# Shaping a minibinder for ADP-ribosylation/crystallin J1

The target is ADP-ribosylation/crystallin J1 from Hymenobacter, or possibly one domain of it. Its binding site spans a helix, several strands and nearby loops.

Target sequence: MRHEPSALLLYWPVDQQELDLIAASGWLEFPPRLPEQPSFCPMLQEAYAAQLARSWDNAGAGVAYVLRFAVDAEYAACFPVRSSIGGLEQQSFCVPAEELPDFNQQLLGQIEIVAMVEVA

Starting 72-residue binder: NLNYRKMSRRETRRILRSIAPKFSKLVSKKDFDRLVEEFLDENPEELTAPEAFRLFMELFVKWYKKKKAAQQ

The binder meets this site with helices 1 and 3. All structures and binding effects here are predicted by computation, not measured. Each mutant alters the binder that is currently the running best and is compared with it.

## 1. I15Y

Q: Should I expect I15Y to boost binding?

A: Yes, a large boost is predicted. Neither isoleucine nor tyrosine at this helix 1 position touches the target steadily, so contacts do not explain the gain. This mutant becomes the running best.

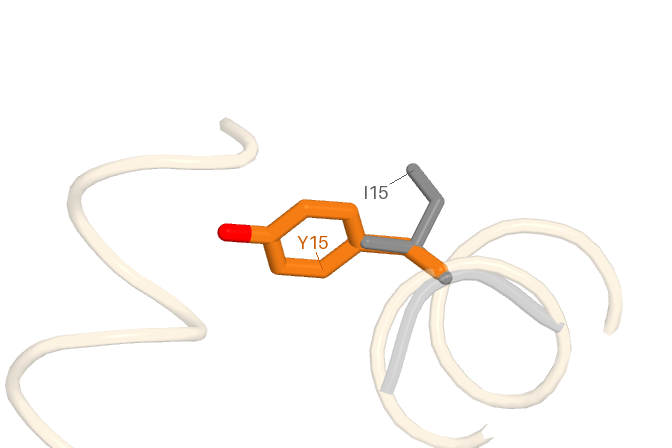
I15Y, with the old side chain gray and the new orange; target residues, blue in close-ups, are too distant to appear. The close-ups each come from a single predicted structure, whose polar contacts are dashed; the description keeps to bonds found in a majority of the models.

## 2. K22Y and F53Y

Q: What is your verdict on K22Y with F53Y: a help, a hindrance, or neither?

A: A major predicted hindrance. Beforehand, binder K22 touches target W27, Q110 and E112, while F53 in binder helix 3 rests against target L19, D20, A23 and W27. The mutant cannot be placed reliably, and this pair alone cannot show which mutation is responsible. Both are dropped.

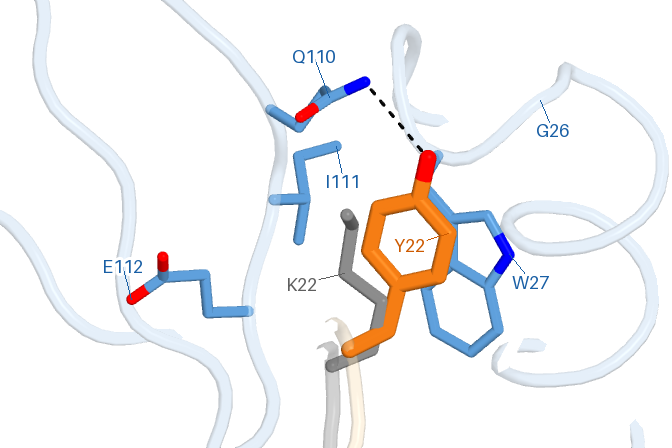
K22Y with target G26, W27, Q110, I111 and E112.

## 3. V61F

Q: Tighter or looser binding after V61F?

A: Much looser, by prediction. In helix 3, valine touches target V63, while phenylalanine also reaches target M116 and E118. The ring may be too bulky to sit comfortably despite its wider reach. Valine stays.

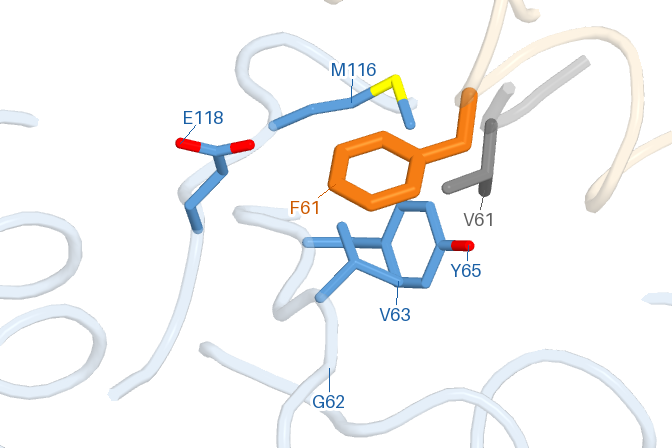
V61F with target G62, V63, Y65, M116 and E118.

## 4. N3M

Q: Does N3M strengthen binding?

A: No, predicted binding stays about the same. This loop asparagine only grazes target A24, and methionine finds no lasting partner, so little seems to be at stake. The mutation is not kept.

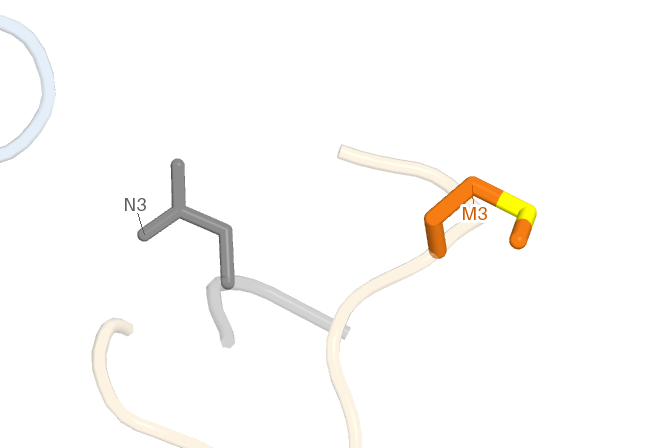
N3M, with the old binder overlaid on the new pose and no target residue near enough to draw.

## 5. K22Y

Q: What does K22Y alone do to the strength of the complex?

A: It is predicted to strengthen it. In helix 1, tyrosine loses lysine's contact with target E112 but retains the packing against target W27 and Q110, the hydrogen bond to Q110 and the backbone hydrogen bond with target I113. Binder F23 now reaches target W27, and binder V61 reaches target M116, suggesting a better overall fit.

K22Y joins the running best. By inference, F53Y is the likely problem in mutant 2, perhaps because its added hydroxyl fits poorly.

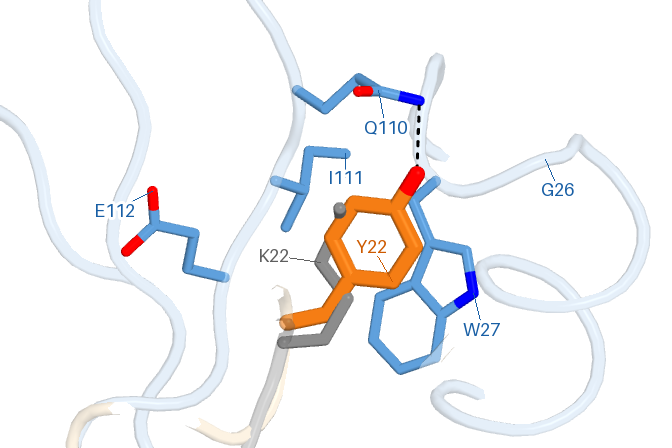
K22Y beside target G26, W27, Q110, I111 and E112.

## 6. Y64S

Q: Should I expect Y64S to boost binding?

A: No, expect a decline. Both side chains touch target M116 from helix 3, but small, polar serine probably covers that methionine less well than an aromatic ring does. Tyrosine stays.

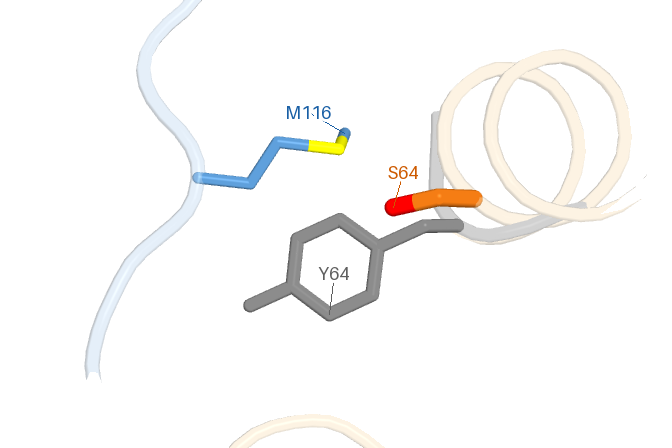
Y64S with target M116.

## 7. K25L

Q: Is K25L a help, a hindrance, or neither?

A: A large hindrance to predicted binding. Leucine preserves this helix 1 contact with target V114 and removes a positive charge near target R68. That looks favorable, so the contacts leave the loss unexplained. The running best is unchanged.

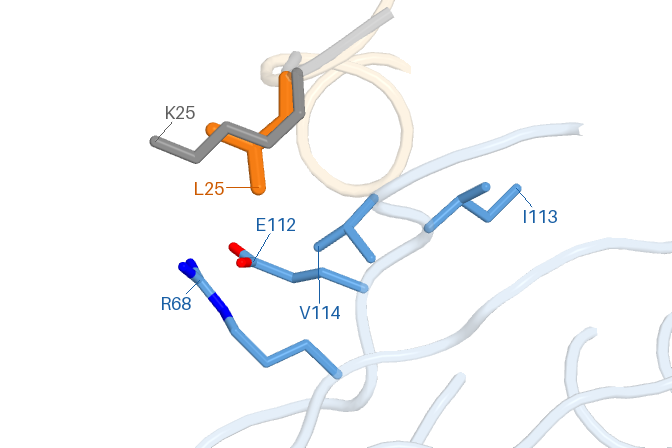
K25L with target R68, E112, I113 and V114.

## 8. Y22G

Q: Tighter or looser binding after Y22G?

A: Neither, really, in the prediction. Glycine gives up the side-chain contacts with target W27 and Q110 but keeps the backbone bond to target I113. Some packing elsewhere also goes, while binder I19 and S24 gain hydrogen bonds to target W27 and E112, respectively, which may compensate. Tyrosine stays.

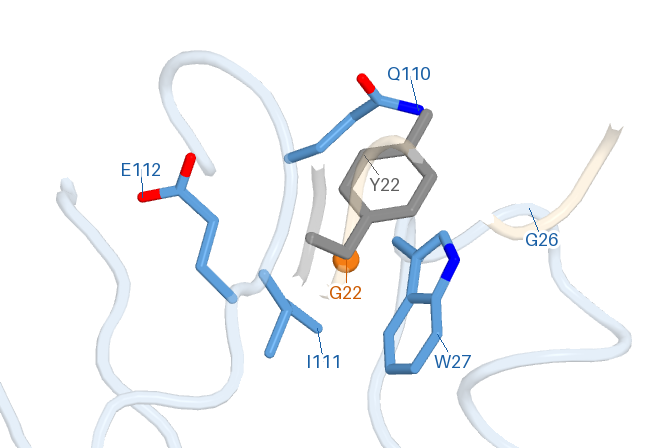
Y22G with target G26, W27, Q110, I111 and E112.

## 9. Y64K

Q: Does Y64K strengthen binding?

A: No, predicted binding gets much weaker. Tyrosine lies against target M116, whereas the lysine mutant has no dependable placement. Together with Y64S, this suggests that the methionine prefers a broad, uncharged partner. The mutation is dropped.

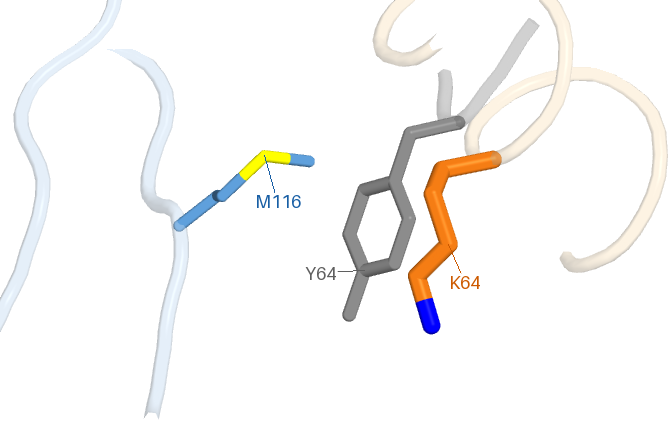
Y64K with target M116.

## 10. K25A

Q: What does K25A do to the strength of the complex?

A: Nothing notable is predicted. Alanine still touches target V114, and removing the like charge near target R68 brings no clear benefit. Since lysine appears dispensable, leucine's earlier penalty may reflect its branched shape. The running best is unchanged.

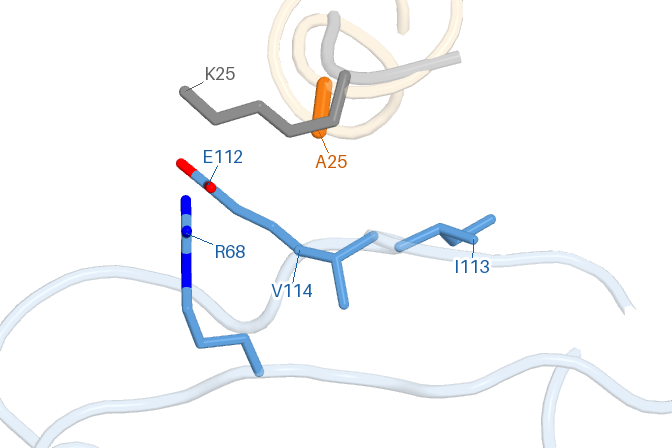
K25A with target R68, E112, I113 and V114.

## 11. L2K

Q: Should I expect L2K to boost binding?

A: No, expect no real change. Leucine in this binder loop touches target A24, and lysine lets that contact go, suggesting it contributes little. The mutation is not kept.

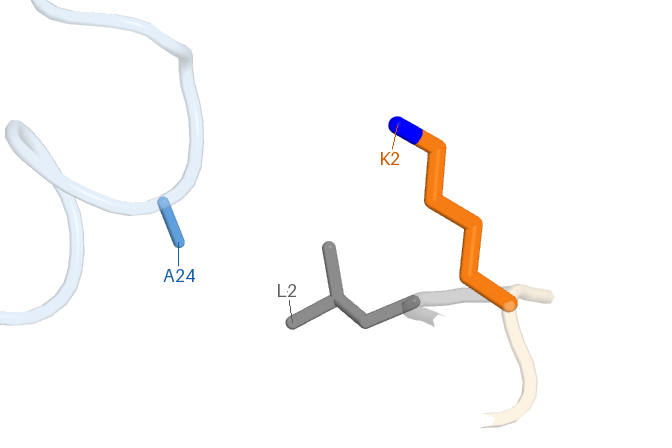
L2K with target A24.

## 12. Y22P and K25A

Q: What is your verdict on Y22P with K25A: a help, a hindrance, or neither?

A: A predicted help. Proline loses the hydrogen bond to target Q110 but still rests against target W27 and Q110. The backbone bond with target I113 survives, as proline's carbonyl can still accept one. Alanine keeps touching target V114 and removes the charge near target R68. Packing also shifts: binder L26 moves from target A115 to V114, binder M57 and F60 gain target L19 and M116, respectively, and binder V61 leaves target V63.

K25A alone is neutral, so the gain plausibly comes from proline or from the pairing. Both enter the running best.

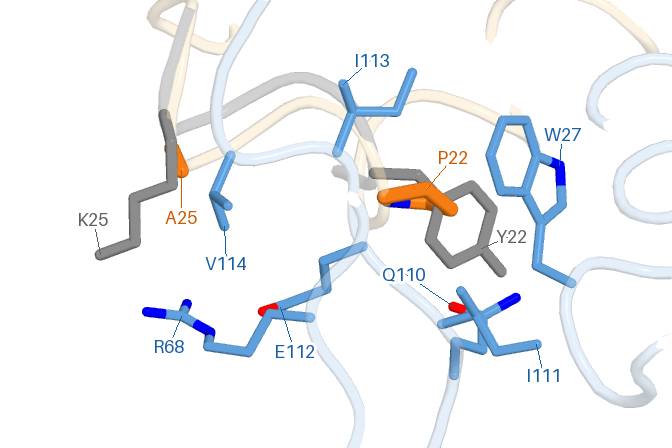
Y22P and K25A with target W27, R68, Q110, I111, E112, I113 and V114.

## 13. F23G

Q: Tighter or looser binding after F23G?

A: Far looser, as modelled. This helix 1 phenylalanine spans target W27 and I113, and with glycine the binder's position becomes uncertain. Losing the ring probably removes a hydrophobic anchor, and glycine may also loosen the helix. Phenylalanine stays.

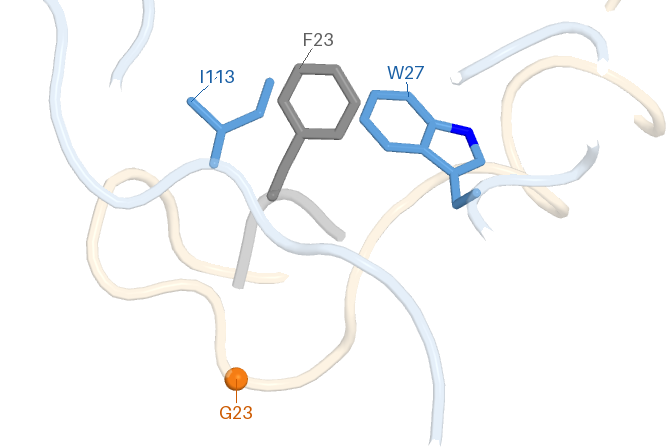
F23G overlaid on the earlier design's pose, with target W27 and I113.

## 14. P22L

Q: Does P22L strengthen binding?

A: No, computed binding stays about the same. Leucine keeps proline's contacts with target W27, Q110 and I113 and adds target E112. Packing elsewhere is both gained and lost, perhaps cancelling out. Proline stays.

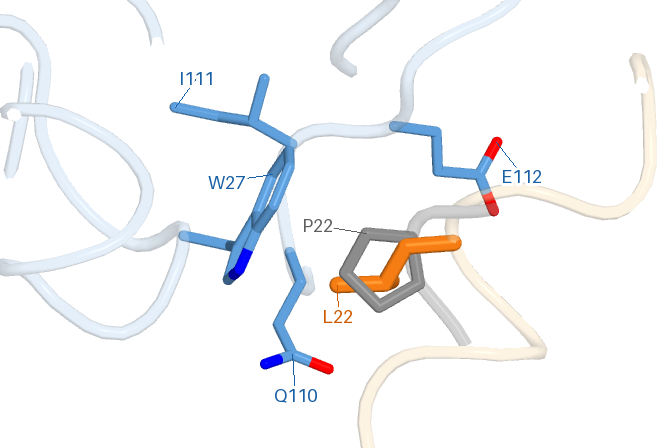
P22L with target W27, Q110, I111 and E112.

## 15. M57Q

Q: What does M57Q do to the strength of the complex?

A: It is predicted to weaken it greatly. From helix 3, methionine nestles against target Q16, L19 and Y65, whereas the glutamine mutant yields no trustworthy arrangement. A long side chain ending in a polar amide may be costly to bury in this partly hydrophobic patch. Methionine stays.

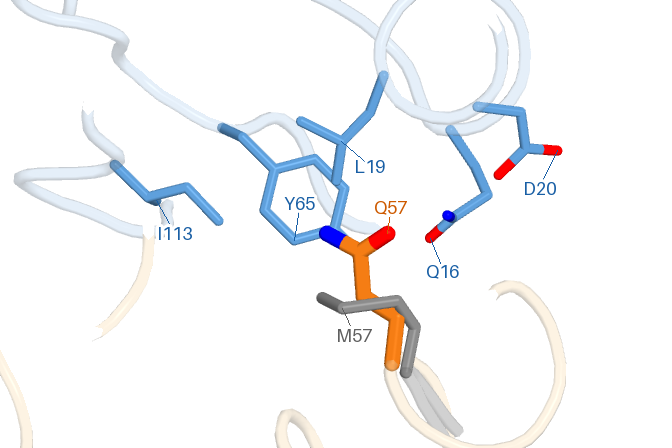
M57Q overlaid on the earlier design's pose, with target Q16, L19, D20, Y65 and I113.

## 16. P22I and M57T

Q: Should I expect P22I with M57T to boost binding?

A: No, expect little change. Isoleucine retains proline's contacts and adds packing against target E112 and I113. Threonine trades methionine's packing for a hydrogen bond to target Q16, and binder F23 loses target W27. A short polar residue thus seems tolerable at binder position 57, although isoleucine could be masking a cost. Neither mutation is kept.

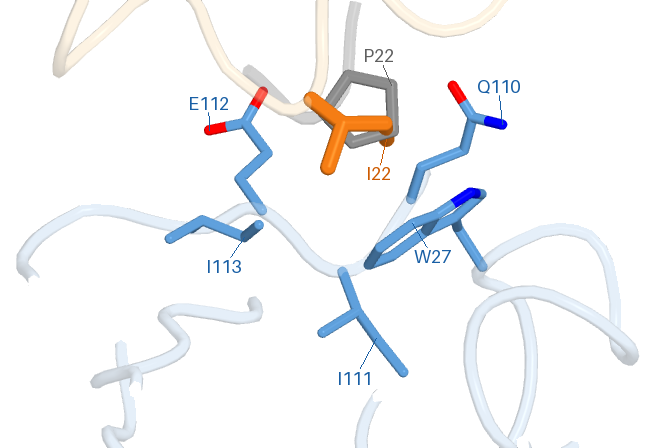
P22I with target W27, Q110, I111, E112 and I113.

## 17. P22Q

Q: Is P22Q a help, a hindrance, or neither?

A: Neither, according to the prediction. Glutamine keeps proline's contacts and restores a hydrogen bond to target Q110. Changes elsewhere, including a lost salt bridge between binder K65 and target E118, may offset that bond. Proline stays.

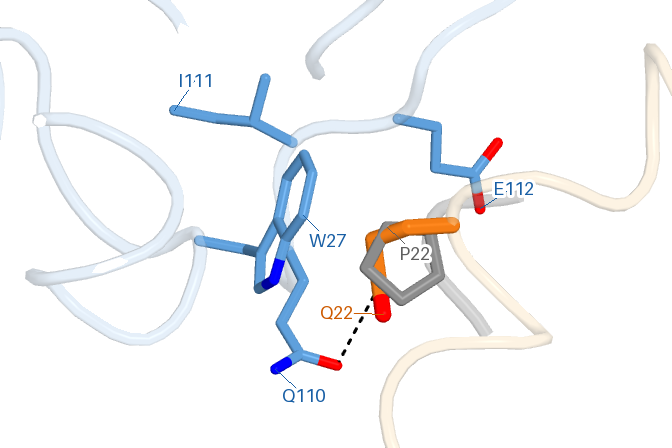
P22Q with target W27, Q110, I111 and E112.

## What this target wants

The overall best is mutant 12, which differs from the start by I15Y, K22P and K25A and is predicted to bind far better.

Final sequence: NLNYRKMSRRETRRYLRSIAPPFSALVSKKDFDRLVEEFLDENPEELTAPEAFRLFMELFVKWYKKKKAAQQ

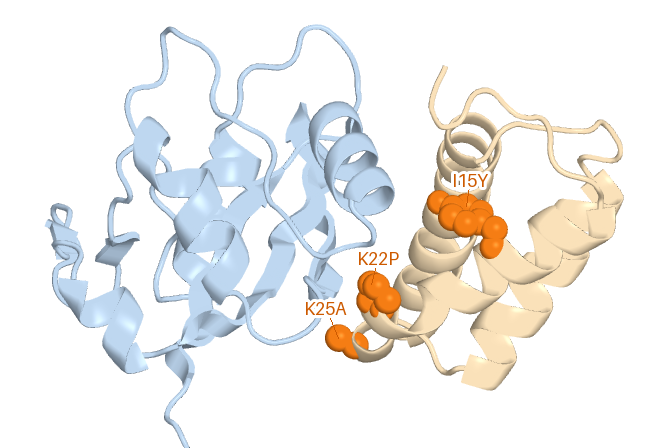
The final complex, with the target pale blue, the binder pale orange and side chains that differ from the start as orange spheres.

In binder helix 1, the predictions favor an aromatic F23 against target W27 and I113, along with Y15, whose benefit is unexplained. Binder position 22 keeps its backbone bond to target I113 with many side chains: proline, leucine and glutamine fare similarly alongside a small A25 against target V114.

In binder helix 3, they favor F53 against the target helix and W27, a flexible, nonpolar M57 against target L19 and Y65, and a compact V61 and aromatic Y64 beside target M116. Binder R54 and K65 form salt bridges with target D20 and E118, respectively, though neither is tested by mutation.

The predictions argue against glycine at binder position 23, leucine at 25, glutamine at 57, phenylalanine at 61, serine or lysine at 64, and probably tyrosine at 53.